# Fitting a minibinder to a DsrE family protein

The site on this target, a DsrE family protein from Halomonas, poses a problem of mixed chemistry. Its largely helical surface sets aliphatic, methionine and aromatic side chains beside charged ones, most of them acidic. A binder has to cover the oily groups while leaving the charges either paired or in water.

Target sequence: MVDDVSRLITLSRAPYDSNTLREGLDVALVAAAFGEPVTLLFQGQGVLALVKDQAAGAPGQKAVHPILAMLEMYDIDELLVAEESLLRLGLAAEQLIPAAQVISNAELAALYRGGRDILHF

The starting design is a 64-residue minibinder that meets the site with two helices.

Starting sequence: SEELRRILEAEIEEAMRGRERRIDKKLVARGVSEEERARITEGLMEHLRPVLDKARERVLEAAQ

Computed backbone of the complex, before any changes:
């Protein structure tokens, strides 16, 4: 019996800092397109990608919100956010898009223990 | 190789068709009109295709 193990993609870079966050989202889209279950975990400054009403930042920065708004249509339903990262940035959960699910440190540890393939971005 | 490219292109087209069906199914469940479903689905597929094409090229490059 083979369990269906979702791929865990962690996203820790600010959306305006580099294209790294976008690259992680693209990897998630590829995996989802081929039917692989995907979980996204936003940590550190990556949680800024989930703040409501975010427009493109600095000149030249590509906007990431259109991709996030469409993730449900690509069957990417698990958008996890590390609670500690929110606290360190001074953000409240209410400032995030509705799809975001904030998880505790205990839940985060369980996620890492779950035997998933993990890709860090 | 040309054979690997053809295989990847076929896999991408199959994935695109499957995703198109799943998106349409979700929009039907939400009560979206046929005209709006076509427009939304087309936009999402136009967004997805470049992502998959780029992934194909990365695989082909790595296989050299």
């Amino acid at each position: 019996m083979v369990d269906d193990v979702s791929r865990l993609i962690t996203l820790s870079r600010a959306p305006y800092d580099s294209n790294t966050l976008r690259e992680g989202l693209d990897v998630a889209l590829v995996a989802a397109a081929f039917g692989e279950p995907v979980t996204l975990l936003f940590q550190g400054q990556g949680v800024l990608a989930l703040v409501k009403d975010q427009a493109a930042g600095a000149p030249g920065q590509k906007a990431v919100h259109p991709i996030l708004a469409m993730l449900e249509m690509y069957d990417i339903d698990e958008l996890l956010v590390a609670e500690e990262s929110l606290l360190r940035l001074g953000l409240a959960a209410e400032q995030l898009i509705p799809a975001a699910q904030v998880i505790s440190n205990a839940e985060l540890a369980a996620l890492y223990r779950g035997g998933r393939d993990i890709l860090h971005f | 190789s040309e054979e690997l490219r053809r295989i990847l292109e076929a896999e991408i087209e199959e994935a695109m068709r499957g995703r198109e069906r799943r998106i349409d199914k979700k929009l039907v469940a939400r009560g979206v009109s046929e005209e709006e479903r076509a427009r939304i689905t087309e936009g999402l597929m136009e967004h997805l295709r470049p992502v998959l094409d780029k992934a194909r090229e990365r695989v082909l490059e790595a296989a050299q």

All the structures and binding effects here are computed, and none is measured. Each trial alters the parent, meaning the best design so far.

## Trial 1

Q: Binder E2, in the first helix, makes no steady contact with the target. With E to G at position 2, is the variant predicted to bind less well than the parent?

A: No, it is predicted to bind better, and it becomes the parent. G2 has no steady target contact either, so the contacts do not explain the gain.

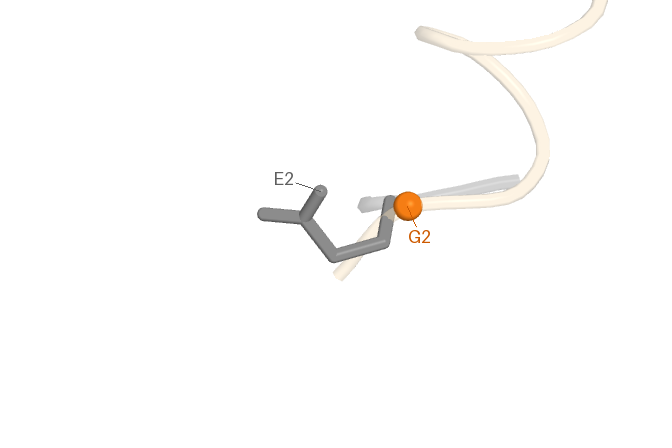
E to G at position 2, with the old side chain gray and the new orange; target residues, blue elsewhere, are too distant to draw. The close-ups each come from a single predicted structure, whose polar contacts are dashed; the text goes by what most predictions agree on, which may be fewer bonds.

## Trial 2

Q: Binder R22 forms a salt bridge with target D75, L44 lies against target M70, M73 and Y74, and V51 meets target D26 and L29. True or false: R to K at position 22, L to V at 44 and V to N at 51 together loosen predicted binding.

A: True, by a wide margin, and the variant cannot be placed reliably. Shortening one hydrophobic side chain and making another polar may erode the packing, though the three effects cannot be separated.

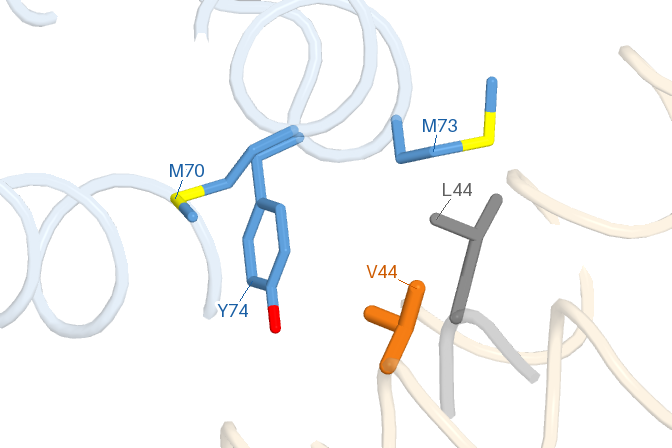
L to V at position 44, with target M70, M73 and Y74.

## Trial 3

Q: Binder A55, in the second helix, rests on target V30. Could you tell me whether A to G at position 55 improves predicted affinity?

A: No, predicted affinity drops sharply, and no dependable binding arrangement emerges. Glycine removes the contacting methyl group and tends to loosen helices, and either could matter.

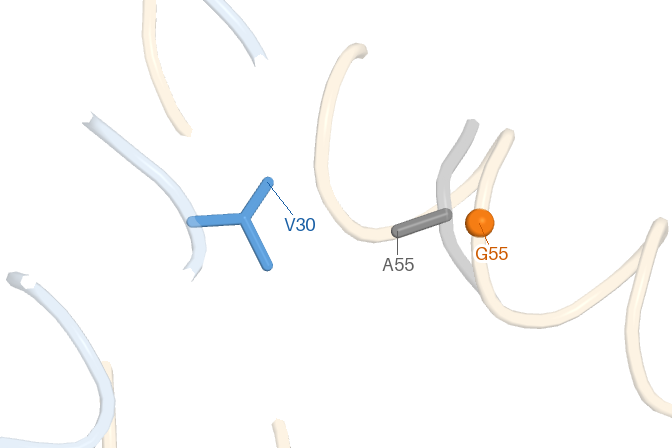
A to G at position 55, with target V30.

## Trial 4

Q: Binder R22 pairs with target D75. How would you summarise the consequence of R to N at position 22?

A: Reduced binding, by prediction. N22 only grazes D75, and binder R19 loses its hydrogen bond to the backbone of target M73. Asparagine probably lacks the reach and charge this position needs.

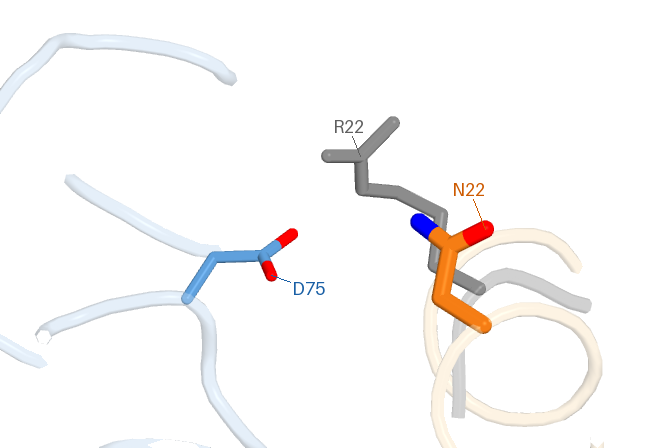
R to N at position 22, with target D75.

## Trial 5

Q: Binder K26 lies against target M73 and forms a salt bridge with target D75. Does K to W at position 26 compromise predicted binding?

A: Yes, severely, and the binder's placement becomes uncertain. Lysine offers a slim hydrocarbon stem with a charged tip, a combination that a bulky neutral ring presumably cannot replace.

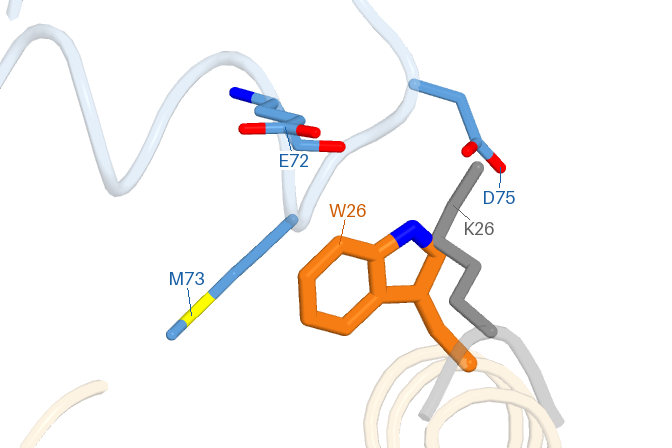
K to W at position 26, with target E72, M73 and D75.

## Trial 6

Q: In the parent, K26 contacts target M73 and D75, H47 touches target M70, and V51 meets target D26 and L29. What's the verdict on K to R at position 26, H to F at 47 and V to Y at 51?

A: Unfavourable, with far weaker predicted binding and no trustworthy model of the complex. The positive charge survives, so added bulk or altered shape may be responsible, but no single substitution can be blamed.

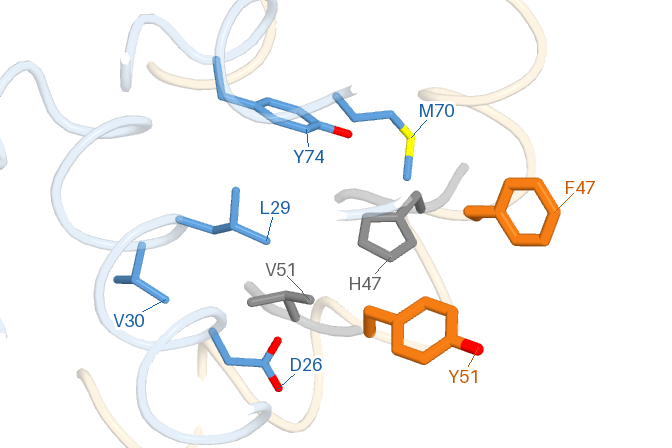
V to Y at position 51 and H to F at 47, overlaid on the parent's pose, with target D26, L29, V30, M70 and Y74.

## Trial 7

Q: Binder R30 pairs with target E72, V51 meets target D26 and L29, and L52 covers target V30 and A33. With R to Y at position 30, V to S at 51 and L to W at 52, is the variant expected to bind less well?

A: Yes, far less well, and its modelled position is unreliable. Losing a charge pair while reshaping two neighbouring hydrophobic contacts may be too disruptive.

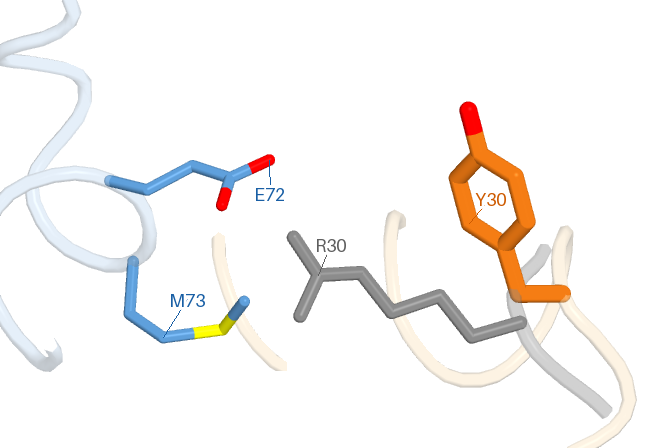
R to Y at position 30, overlaid on the parent's pose, with target E72 and M73.

## Trial 8

Q: Binder K26 touches both M73 and D75 of the target. True or false: K to I at position 26 makes predicted binding less tight.

A: True, much less tight, with no convincing placement. Isoleucine keeps a hydrocarbon surface but cannot pair with D75. Taken with tryptophan, this suggests that oiliness alone is insufficient here.

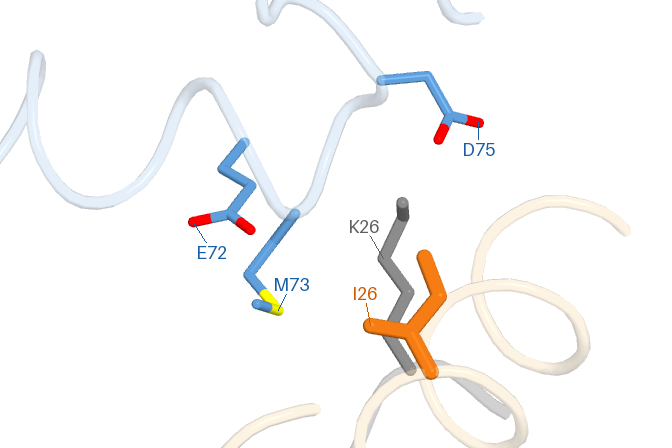
K to I at position 26, overlaid on the parent's pose, with target E72, M73 and D75.

## Trial 9

Q: Binder K26 pairs with target D75, while binder V51 and A55 cover target D26, L29 and V30. Do K to E at position 26, V to A at 51 and A to G at 55 improve computed affinity?

A: No, computed affinity falls steeply, leaving the contacts unresolved. The glycine is damaging even alone, and glutamate probably adds repulsion from D75.

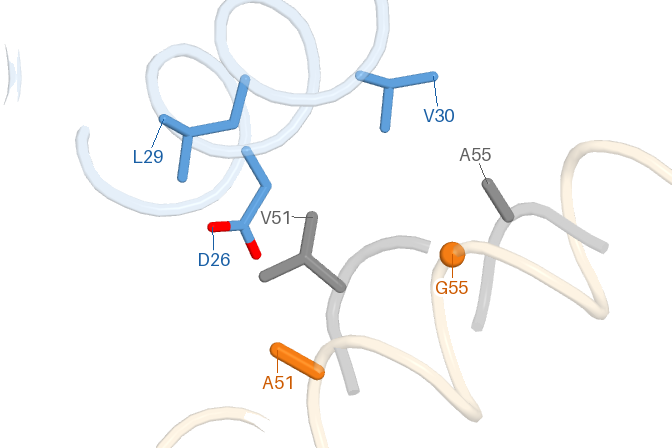
V to A at position 51 and A to G at 55, overlaid on the parent's pose, with target D26, L29 and V30.

## Trial 10

Q: Binder E11 just brushes target F34. In brief, what follows from E to D at position 11?

A: Reduced predicted binding. D11 still only skims F34, and binder V51 loses contact with target L29. Aspartate suits helices less well than glutamate, which might shift the fit, but the local contacts offer little explanation.

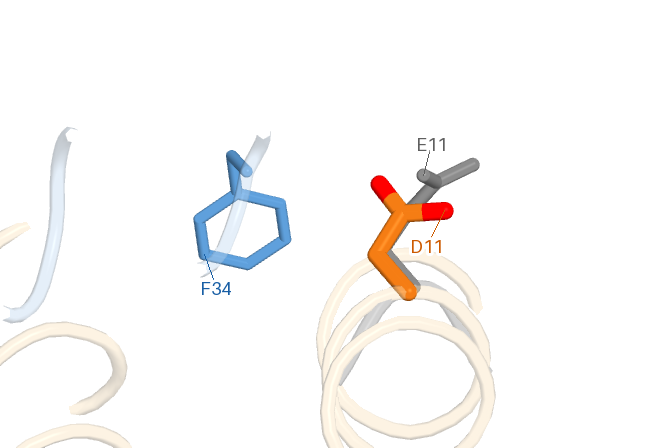
E to D at position 11, with target F34.

## Trial 11

Q: Binder R30 forms a salt bridge with target E72. Is predicted binding compromised by R to Q at position 30?

A: Yes, greatly, and the complex cannot be modelled with confidence. Glutamine is polar but shorter and neutral, so the charge pair appears to be an important anchor.

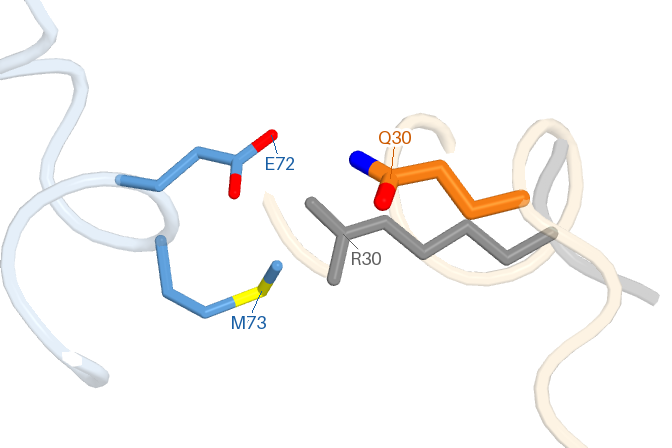
R to Q at position 30, overlaid on the parent's pose, with target E72 and M73.

## Trial 12

Q: Binder R19 and R22 pair with target D75, and R30 with target E72. R19 also touches target Y74 and the M73 backbone. What's the verdict on R to V at position 19, R to Y at 22 and R to K at 30?

A: Strongly unfavourable for predicted binding, with no reliable placement. Removing two of D75's partners at once is a plausible cause, although the shorter reach of K30 could contribute.

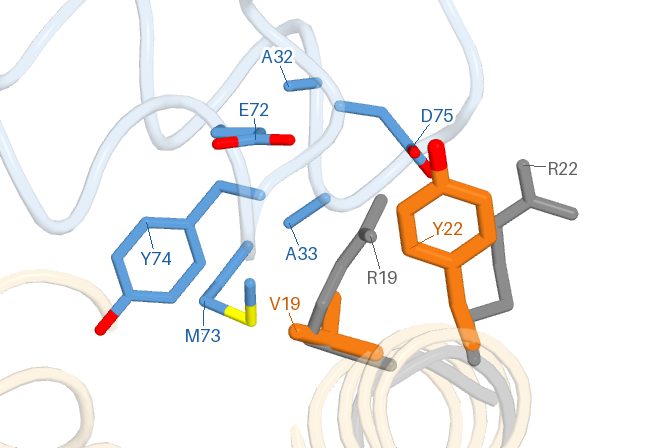
R to V at position 19 and R to Y at 22, overlaid on the parent's pose, with target A32, A33 and E72 through D75.

## Trial 13

Q: Binder H47 sits against target M70. With H to F at position 47, is the variant predicted to bind less well than the parent?

A: No, it is predicted to bind better, and it becomes the parent. F47 contacts target R22, L29, I67, M70 and Y74. The larger, nonpolar ring likely fills this mostly hydrophobic patch more completely. The loss in trial 6 therefore seems to stem from the accompanying substitutions or from the combination.

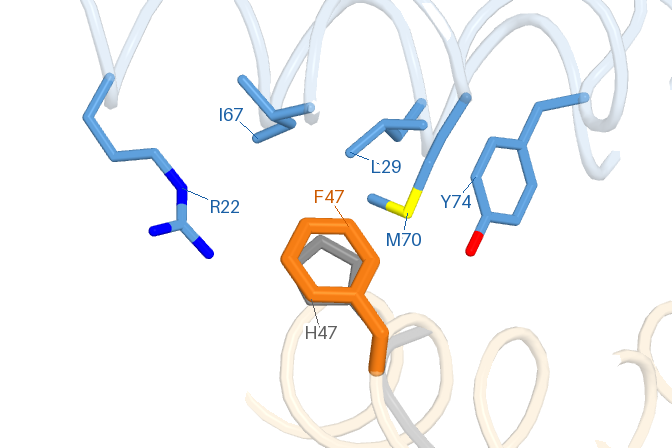
H to F at position 47, with target R22, L29, I67, M70 and Y74.

## Trial 14

Q: Binder E11 grazes target F34, R19 engages target M73, Y74 and D75, and V51 meets target D26 and L29. True or false: E to Q at position 11, R to M at 19 and V to I at 51 loosen predicted binding.

A: False; predicted binding tightens, and all three pass into the parent. Q11 settles against target F34, M19 against A32 and Y74, and I51 against D26 alone. Binder A15 gains target A33, I23 gains target Y74, and binder R22 hydrogen-bonds to the target's A32 backbone, while F47 loses target R22 and L29.

Closer packing along the first helix may outweigh the salt bridge lost at position 19, especially as D75 keeps two partners. The credit belongs to the set as a whole.

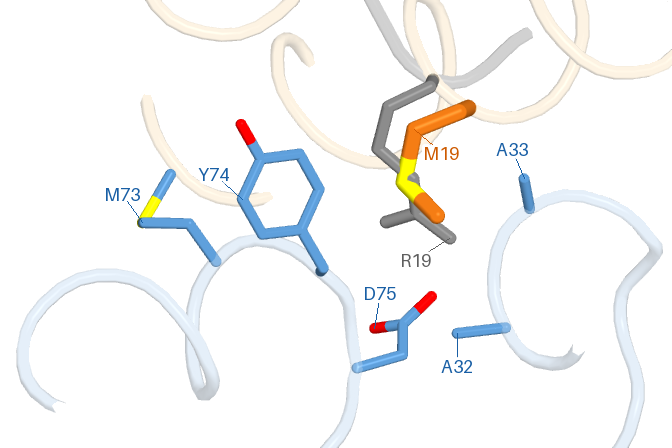
R to M at position 19, with target A32, A33, M73, Y74 and D75.

## Trial 15

Q: Binder A15 nestles against target A33 and F34. Could you say whether A to E at position 15 improves predicted affinity?

A: No, predicted affinity drops a long way, and the binding geometry is uncertain. A larger, charged side chain probably fits poorly against this nonpolar pair.

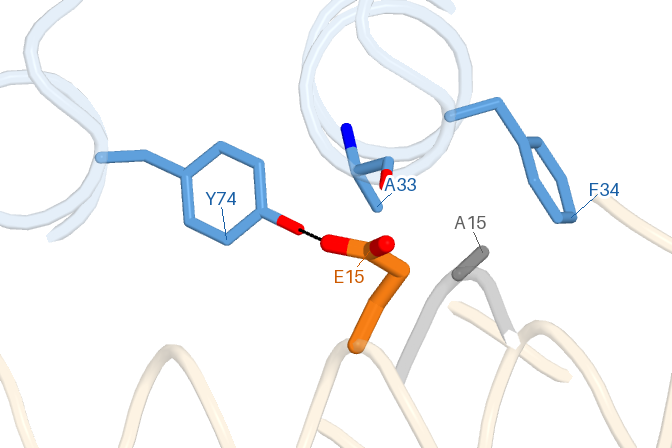
A to E at position 15, with target A33, F34 and Y74.

## Trial 16

Q: Binder K26 contacts target M73 and D75, L48 leans on target Y74, and I51 on target D26. How would you sum up K to R at position 26, L to W at 48 and I to S at 51?

A: Greatly reduced predicted binding, without a dependable structure. Tryptophan may crowd Y74 while serine gives up packing. Arginine at 26 is never tried alone, so its share is unknown.

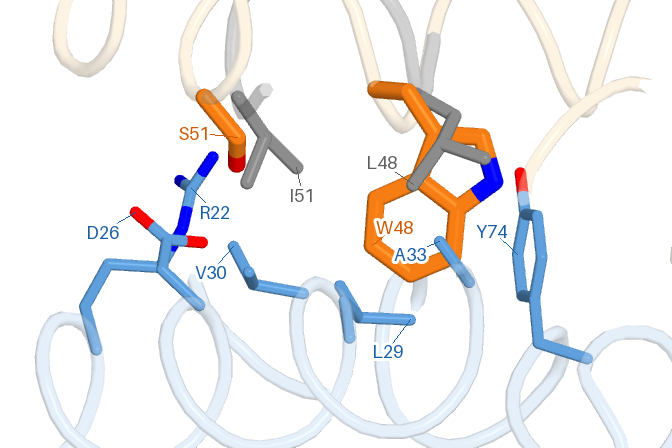
L to W at position 48 and I to S at 51, overlaid on the parent's pose, with target R22, D26, L29, V30, A33 and Y74.

## Trial 17

Q: Binder I51 touches target D26. Does I to Y at position 51 compromise predicted binding?

A: Yes, it does. Y51 reaches target D26, L29 and I67, binder L48 gains target L29, and binder K54 pairs with target D26, but binder A15 loses target A33. The contacts alone do not explain the decline; perhaps the large ring disturbs how the first helix sits.

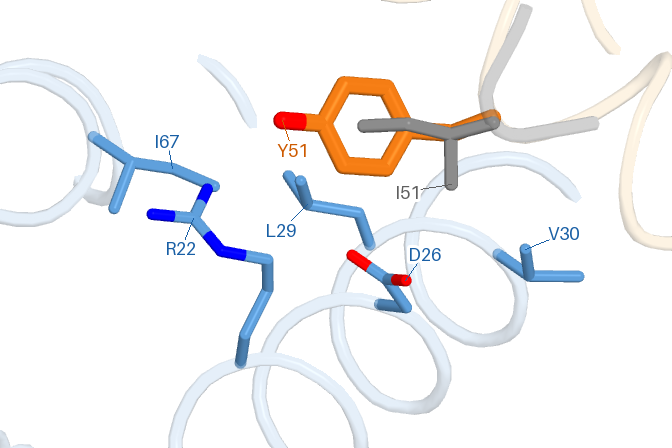
I to Y at position 51, with target R22, D26, L29, V30 and I67.

## Trial 18

Q: Binder I23 covers target M73 and Y74, L27 touches target M73, and F47 meets target I67, M70 and Y74. What's the verdict on I to V at position 23, L to F at 27 and F to Y at 47?

A: Unfavourable, with weaker predicted binding. V23 and F27 both touch M73, but V23 no longer reaches Y74. Y47 keeps I67 and hydrogen-bonds to target R22, while losing M70 and Y74. The new bond apparently fails to repay the lost packing, though no substitution is isolated.

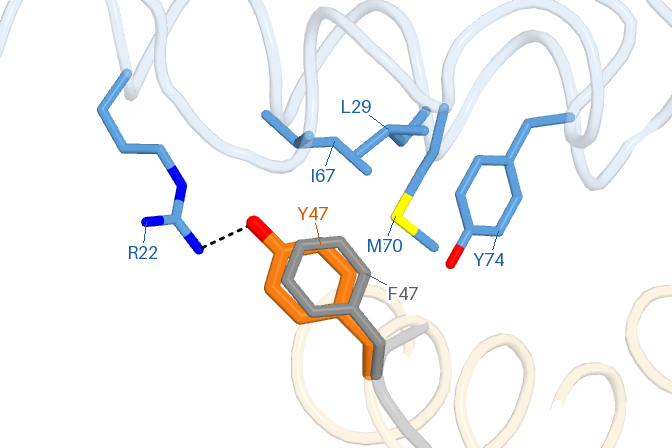
F to Y at position 47, with target R22, L29, I67, M70 and Y74.

## What this target wants

The best design is that of trial 14, predicted to bind far better than the start and with a confidently modelled interface. It carries E to G at position 2, E to Q at 11, R to M at 19, H to F at 47 and V to I at 51.

Final sequence: SGELRRILEAQIEEAMRGMERRIDKKLVARGVSEEERARITEGLMEFLRPILDKARERVLEAAQ

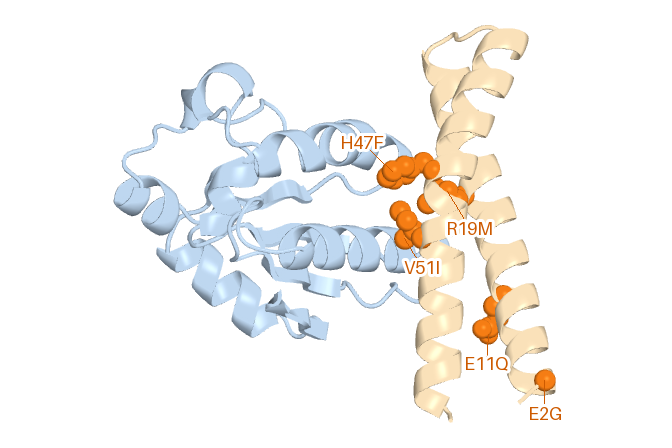
The final complex, with the target pale blue, the binder pale orange and side chains that differ from the start as orange spheres.

The predictions favor a hydrophobic centre, with binder M19, I23, L27, L44, F47 and L48 covering the patch around target M70, M73 and Y74. Phenylalanine at 47 has the most direct support. Beside this centre, they favor long, positive side chains: binder R22 and K26 for target D75, and binder R30 for target E72. Position 19 can give up its charge, at least in combination with Q11 and I51.

Elsewhere, the predictions favor modest size. Alanine suits binder position 15, against target A33 and F34, and position 55, against target V30. Aliphatic side chains at binder positions 51 and 52 cover target D26, V30 and A33, while binder Q11 rests on target F34.

The predictions argue against neutralising binder positions 22, 26 or 30, and against aspartate at 11, glutamate at 15, tyrosine at 51 or glycine at 55. Extra contacts alone do not guarantee better predicted binding.